The binder covers a patch on a ubiquinone-binding protein from unclassified Gammaproteobacteria, made up of a strand near the N-terminus, the loop that follows it, a neighboring hairpin and one side of the C-terminal helix. No experimental measurements lie behind this review: structures and binding outcomes alike are computed.

Target sequence: MHEVHRSALIPYTPQQMFDMVRDVERYPEFLSWVIDATTFEESETHQYASLALSVAGVRREIRTRNELIPGELLRLHLDQGPFQRFGGEWRFTDLGMGSRVELSLAFEFDNPVLVAAFGRGFVSVANRMVDDFCQRADVLYGG

Starting binder, an 80-residue minibinder: MSLYEELREAADEFIKELAGDSNPREYRIVTMIKEFIESTEEDSAEEIEEAIRFLRRYSKKGDEPLEELIEQFEKALEEQ

Structure prediction before any mutation:
């Protein structure tokens, strides 16, 4: 079982950060390990997301079913992927002139031996996600 | 006095010094730190480290009053 817990303060609103995180189809523009991304069956409170990943030269696909509370929460549930377990959440807290962004992930790979390179690479990119999203936010919202 | 109270007072002092200076960026940055500190009641190294990362990421280089504030946060971290 792997766990990722990362957070950052950022001078953008919770809604701005939430909107960026929910816009999964933009991920290939700034996450080098995401080759392709699509969303479907999307509403204000739910979203399915399918990501084609390339990590350590290994390609895998993950699909998540996401629960949304706009400007507050995006919770991920595994629908399909190389995981025995996968889940987590993005949480956004209003700090007046900005926000705190938190990512919590927990996951376990289907076969740790057969996916070792992918697994270590995925842990690495997952630990950088908050920083990568903050960099993207600076591009989108920075003046 | 707890570490958070000390850091909150340092942030308040910094904001007071800005009252005679038109520097909206530093005011915004330090006000966010103050709100973050006020939103939690725990002294923790992780929260102090998070505050330091934010200050260093969004502050101007060579801003001596802000660098002094960052040093106070770093000193508080060493006492954890």
């Amino acid at each position: 079982m792997h766990e990722v817990h990362r957070s950052a303060l950022i001078p953008y609103t919770p809604q701005q950060m939430f909107d960026m995180v929910r816009d999964v189809e933009r991920y290939p523009e700034f996450l080098s390990w995401v080759i392709d991304a699509t969303t479907f069956e999307e509403s204000e409170t739910h979203q399915y997301a399918s990501l084609a990943l390339s990590v350590a030269g290994v390609r895998r696909e993950i699909r998540t079913r996401n629960e949304l509370i706009p400007g507050e929460l995006l919770r991920l549930h595994l629908d399909q992927g190389p995981f025995q377990r996968f889940g987590g959440e993005w949480r956004f807290t209003d700090l007046g002139m900005g926000s705190r962004v938190e990512l919590s992930l927990a996951f376990e790979f289907d076969n740790p031996v057969l996916v070792a390179a992918f697994g270590r690479g995925f842990v690495s990119v997952a630990n950088r996600m908050v920083d990568d999203f903050c960099q993207r936010a600076d591009v989108l919202y920075g003046g | 006095m707890s570490l958070y109270e000390e850091l909150r007072e340092a942030a308040d002092e910094f904001i007071k010094e800005l009252a005679g200076d038109s520097n909206p960026r530093e005011y915004r940055i330090v006000t966010m730190i103050k709100e973050f500190i006020e939103s939690t009641e725990e002294d923790s190294a992780e929260e102090i480290e998070e505050a330091i990362r934010f200050l260093r990421r969004y502050s101007k280089k060579g801003d001596e009053p802000l660098e002094e504030l960052i040093e106070q946060f770093e000193k508080a971290l060493e006492e954890q």

The binder's second helix faces the hairpin around target Leu95 and Met97. Its third follows target Ser7 to Pro11 and reaches Cys134 and Asp138. Each mutant is built on and compared with the reference, the best design so far. Edited residues always belong to the binder.

Were the binder to take on Glu50 to Ile and Phe54 to Ile, the predicted result would be a large loss of binding. In the reference, Glu50 hydrogen-bonds to target Ser7 and the Ala8 backbone and forms a salt bridge with Arg100, while Phe54 covers Leu9, Ile10 and Pro11. Isoleucine offers neither the charge nor the ring. The mutant cannot be placed reliably, and either edit could be responsible.

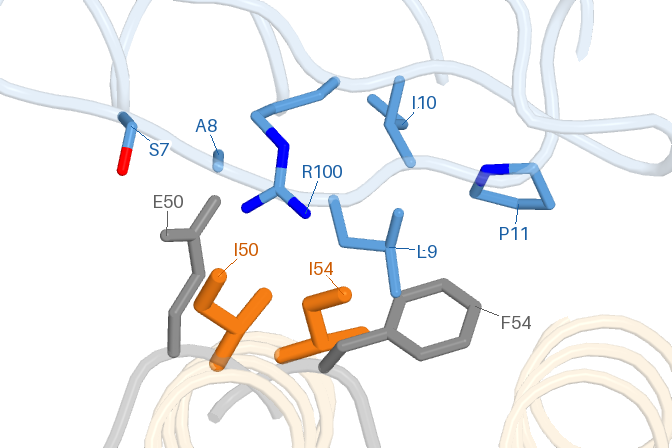
Glu50 to Ile and Phe54 to Ile near target Ser7 to Pro11 and Arg100, with old side chains gray, new ones orange and target residues blue. In every panel, a dashed line is a polar contact in that particular model; the text follows the consensus of the predictions, so the two can differ.

With Phe36 to Ile, the modelled complex seems more loosely bound. This second-helix ring lies against target Leu9 and Arg100; isoleucine keeps Leu9 but exchanges Arg100 for Leu95. Binder Arg57 gains a salt bridge to target Asp131, but other contacts lapse, including binder Met32 with target Pro11. A flat ring probably suits the arginine better than a short branch does.

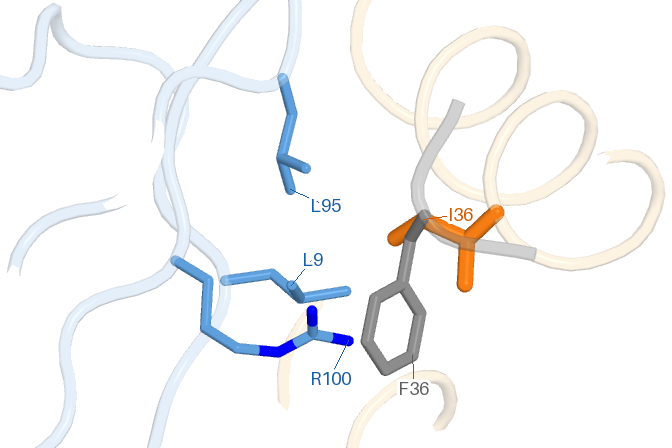
Phe36 to Ile with target Leu9, Leu95 and Arg100.

Phe36 to Arg with Glu50 to Lys is predicted to be a large regression from the reference. Both original residues touch target Arg100, and both replacements are positive, so repulsion plausibly takes the place of packing and a salt bridge. No dependable binding geometry emerges.

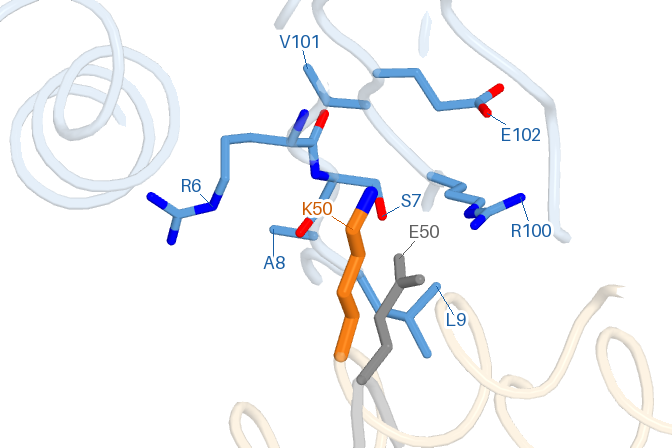
Glu50 to Lys, overlaid on the earlier design's pose, near target Ser7, Ala8, Leu9 and Arg100.

For Thr31 to Ser, the prediction is favorable. Threonine, on the second helix, rests against target Met97, whereas serine only grazes it, and binder Phe36 now reaches target Leu95. Removing the methyl group may let the helix settle closer to the hairpin. Ser31 is carried forward.

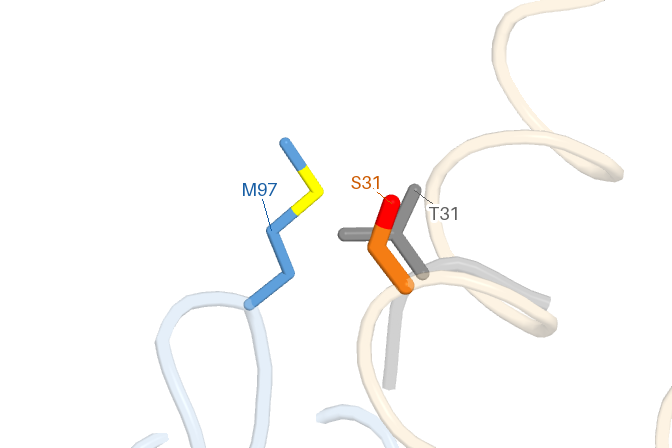
Thr31 to Ser beside target Met97.

Were Glu50 to Trp introduced, predicted binding would fall sharply. The mutant has no trustworthy placement on the target. A bulky, neutral indole cannot reproduce the carboxylate's bonds to target Ser7, Ala8 and Arg100, and may also crowd the strand.

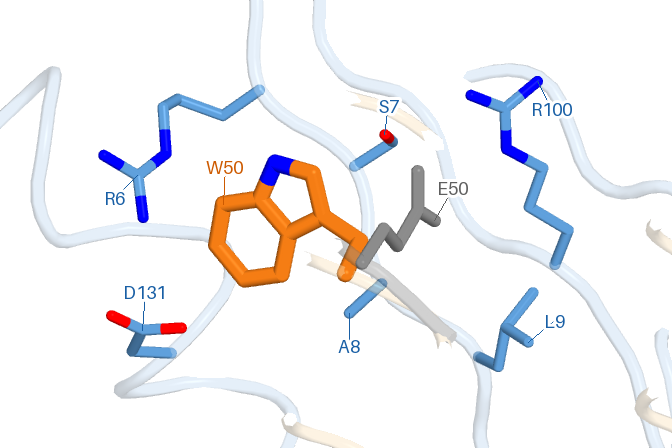
Glu50 to Trp, overlaid on the earlier design's pose, near target Ser7, Ala8, Leu9 and Arg100.

With Tyr27 to Met and Tyr58 to Ile, the complex seems far more loosely bound, and its modelled arrangement becomes uncertain. Tyr27 had touched target Met97. Tyr58, on the third helix, had lain against target Ile10 and Pro11 while hydrogen-bonding to Asp138. Isoleucine cannot make that bond, which suggests a cause, though the edits are not separated.

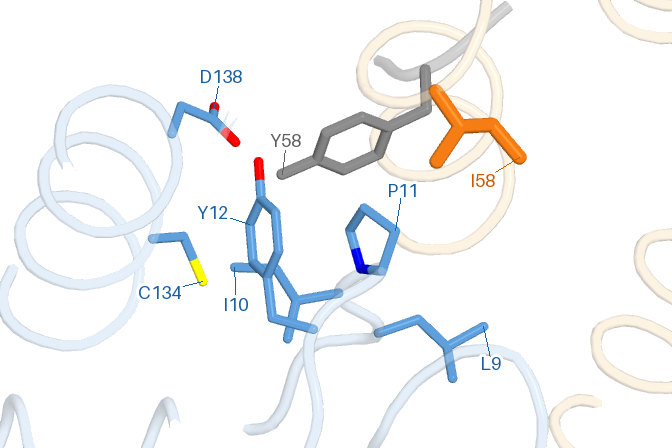
Tyr58 to Ile with target Ile10, Pro11, Tyr12 and Asp138.

Arg28 to Lys with Glu50 to Asp is a predicted step back from the reference. On the second helix, lysine keeps arginine's packing and its hydrogen bond to the target Pro11 backbone, but loses the one to the Met97 backbone. Asp50 retains only a hydrogen bond to target Ser7. Its charge is unchanged, so the shorter reach probably explains the missing Arg100 salt bridge.

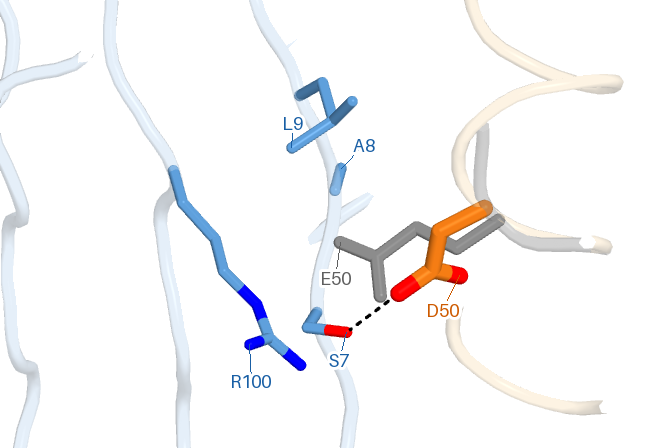
Glu50 to Asp with target Ser7, Ala8, Leu9 and Arg100.

Arg28 to Ala with Glu35 to Ala has essentially no predicted effect. Ala28 gives up the backbone hydrogen bonds but still touches target Met97, and Ala35 touches Leu95 as glutamate did. Binder Tyr27 and Phe36 lose contact with target Met97 and Leu95, respectively. Neither charged side chain appears essential, which points to Asp50 as the likelier problem in the previous mutant. The reference stands.

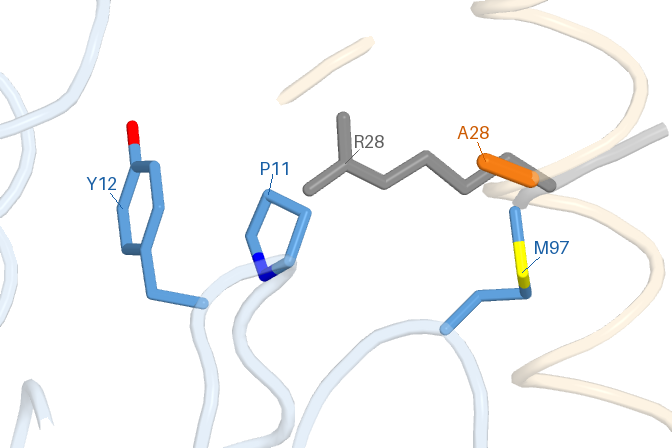
Arg28 to Ala with target Pro11, Tyr12 and Met97.

Were the binder to adopt Ser22 to Gly, the expected result would be improved binding. Neither residue at this loop position makes lasting contact with the target. Elsewhere, binder Met32 gains target Leu9, and binder Arg57 adds a hydrogen bond to the target Cys134 backbone. Glycine's backbone freedom may ease the turn into the second helix. Gly22 joins the reference.

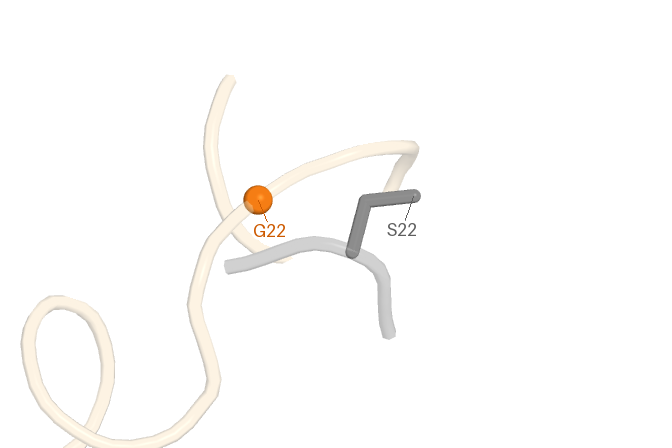
Ser22 to Gly, with no target residue near enough to draw.

With Met32 to Asn and Glu35 to Asp, the modelled complex seems much more loosely bound and has no reliable geometry. Met32 sits mid-interface on the second helix, among target Leu9, Ile10, Pro11, Met97 and Gly98, while Glu35 touches Leu95. A short polar amide is a poor match for that largely nonpolar site. Since position 35 tolerated alanine, Asn32 is the main suspect, though aspartate could also weaken the helix.

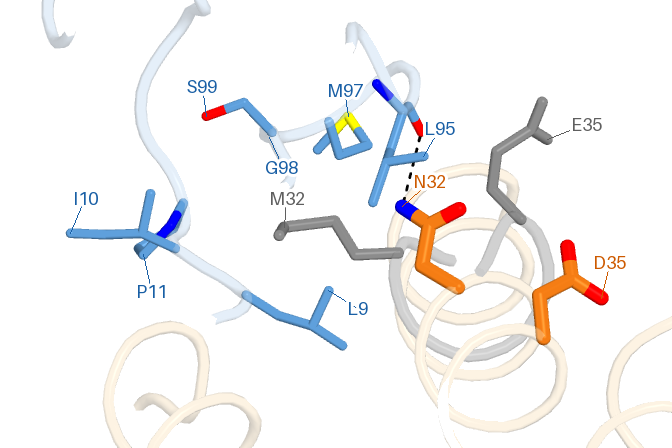
Met32 to Asn and Glu35 to Asp near target Leu9 to Pro11, Leu95, Met97 and Gly98.

Ala11 to Val with Ile15 to Leu is a predicted improvement on the reference. Both positions lie in the first helix and make no sustained target contact before or after, so contacts do not explain the gain. Better packing within the binder is one possibility. Both edits are kept, with their separate contributions unknown.

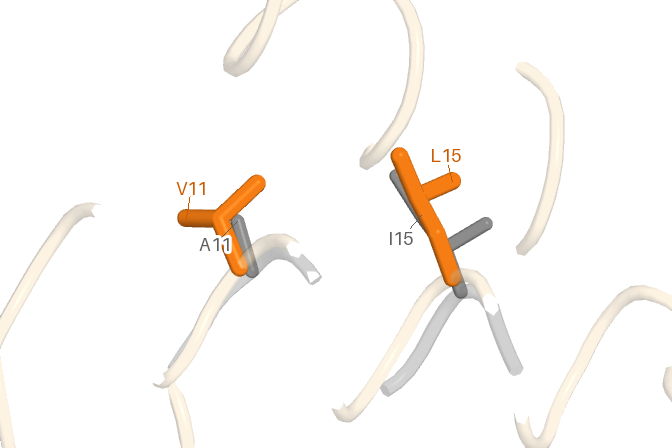
Ala11 to Val and Ile15 to Leu, with no target residue within drawing range.

For Glu35 to Gln with Phe54 to Ile, the prediction is strongly unfavorable. In the reference, Glu35 touches target Leu95 and Phe54 covers Leu9 and Ile10; the mutant cannot be positioned with any certainty. Glutamine is a mild change, and Ile54 also featured in the first mutant, so losing the broad ring is the likelier cause. That edit is never tested alone, however.

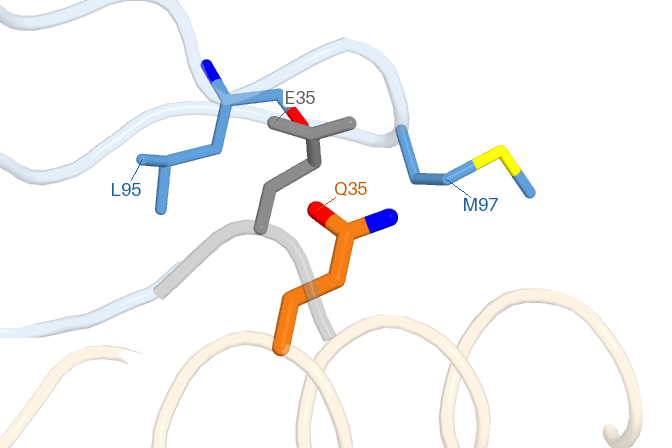
Glu35 to Gln with target Leu95 and Met97.

Were Arg8 to Met introduced, predicted binding would stay about the same. This first-helix position does not engage the target with either side chain. Binder Arg57 loses its hydrogen bond to the target Cys134 backbone, apparently at little cost. The edit is not retained.

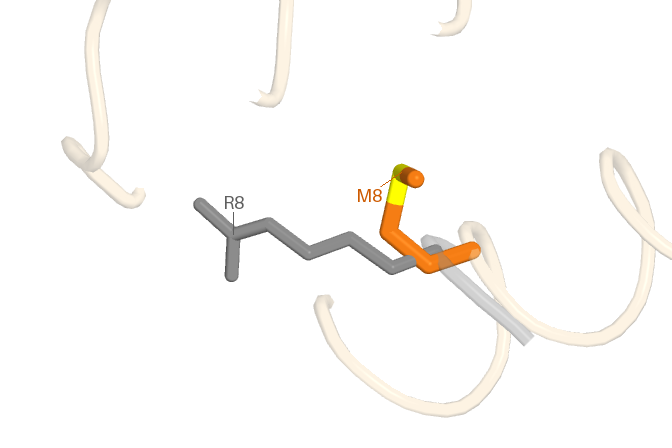
Arg8 to Met, with no target residue close enough to show.

With Met32 to Tyr, the complex seems far more loosely bound, and the model finds no convincing way to dock it. The reference methionine fits between target Leu9 to Pro11 on one side and Leu95, Met97 and Gly98 on the other. A rigid ring with a polar tip probably cannot follow the same path.

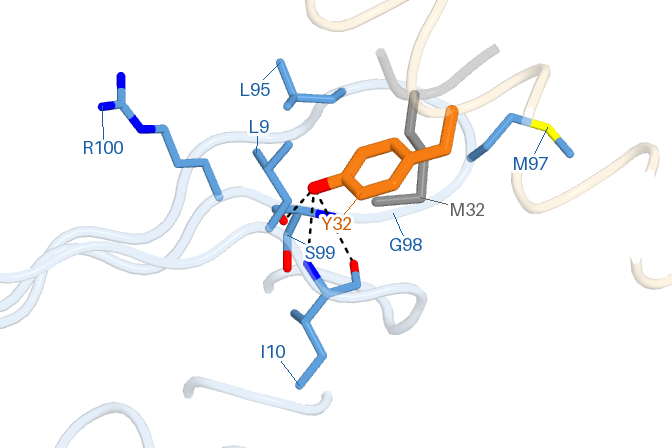
Met32 to Tyr among target Leu9, Ile10, Leu95, Met97 and Gly98.

Phe14 to Ala with Asp63 to Glu is predicted to be level with the reference. Position 14 is in the first helix and position 63 in a loop, and neither holds a contact with the target before or after. Losing a large ring could affect the binder's own stability, which this outcome does not settle. Neither edit is carried forward.

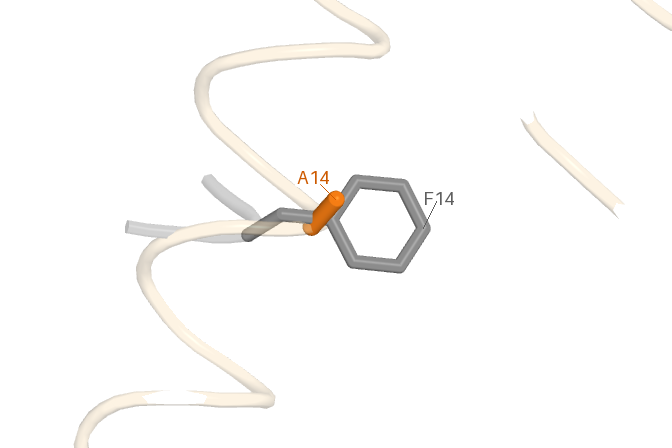
Phe14 to Ala, with no target residue near enough to appear.

Tyr27 to Phe with Arg57 to Pro is computed to be strongly unfavorable. Phe27 still touches target Met97. Pro57, however, loses arginine's salt bridge to target Asp138 and its contacts with Cys134, and neighboring binder Tyr58 loses Ile10, Pro11 and its hydrogen bond to Asp138. Proline probably distorts the third helix, so the damage may go well beyond the missing charge.

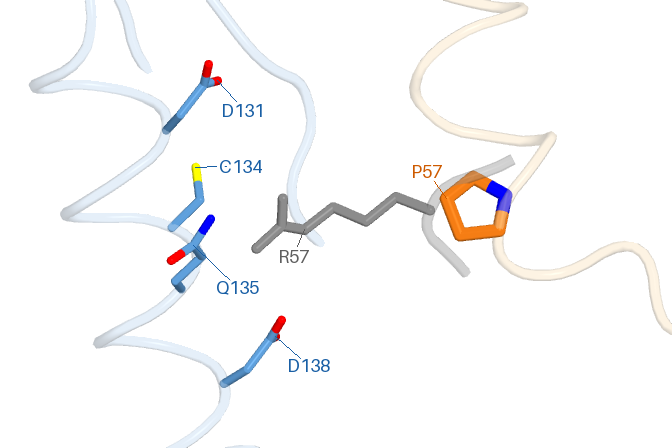
Arg57 to Pro with target Asp131, Cys134, Gln135 and Asp138.

Were the binder to take on Glu50 to Ser, the predicted result would be weaker binding. Serine hydrogen-bonds to the side chain and backbone of target Ser7 but loses Ala8, Leu9 and the Arg100 salt bridge. Binder Ser39 and Thr40 pick up Arg100, while binder Tyr27, Arg28 and Met32 each shed a contact. Like aspartate, a small polar residue seems to preserve docking without matching glutamate's reach.

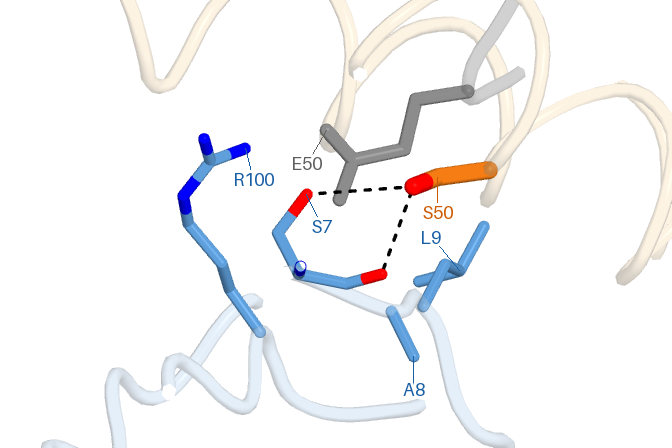
Glu50 to Ser with target Ser7, Ala8, Leu9 and Arg100.

With Met32 to Leu, the modelled complex seems less tightly bound. Leucine keeps target Leu9, Leu95, Met97 and Gly98 but misses Ile10 and Pro11, and binder Tyr27 slips off Met97. Hydrophobicity alone appears insufficient, as the shorter, branched chain covers less of the site.

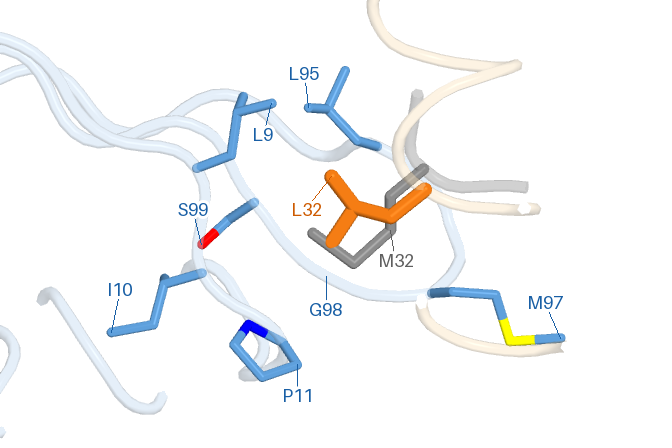
Met32 to Leu among target Leu9 to Pro11, Leu95, Met97 and Gly98.

Met32 to Trp is a large predicted regression from the reference. Methionine's contacts across the strand and hairpin give way to an uncertain placement. As with tyrosine, the ring system is probably too bulky and rigid for the space.

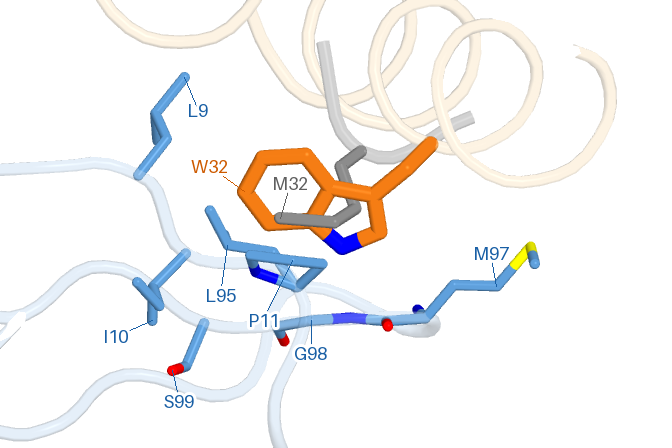
Met32 to Trp among target Leu9 to Pro11, Leu95, Met97 and Gly98.

The best design overall carries Ala11 to Val, Ile15 to Leu, Ser22 to Gly and Thr31 to Ser. It is predicted to bind far better than the starting binder, with a confidently modelled interface.

Final sequence: MSLYEELREAVDEFLKELAGDGNPREYRIVSMIKEFIESTEEDSAEEIEEAIRFLRRYSKKGDEPLEELIEQFEKALEEQ

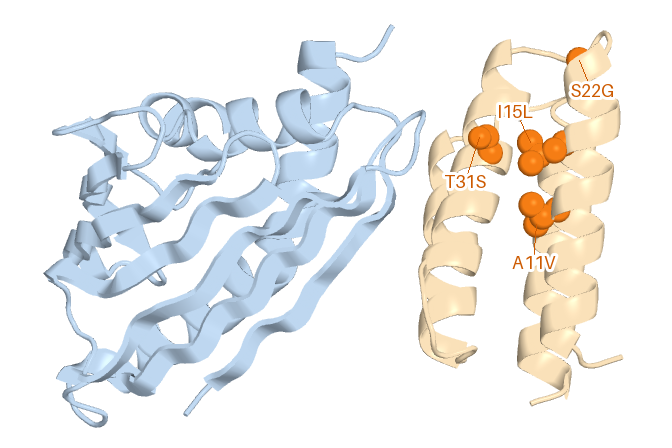
The whole final complex, with the target pale blue, the binder pale orange and side chains that differ from the start as orange spheres.

Against this target, the predictions favor a slender, flexible hydrophobe at binder position 32, where methionine spans target Leu9 to Pro11 and the hairpin. They favor glutamate at 50, long enough to link target Ser7 and Ala8 with Arg100, and phenylalanine at 36 against Leu9 and Arg100. Paired edits suggest, less firmly, keeping binder Phe54 over target Leu9 and Ile10, and binder Arg57 and Tyr58 against target Asp138. Positions 28 and 35 accept alanine, and the gains come from a smaller residue at 31 and from edits away from the interface. The predictions argue against rings or leucine at 32 and against shortening or enlarging Glu50. They probably also disfavor a polar residue at 32, positive charges facing target Arg100 and proline in the third helix.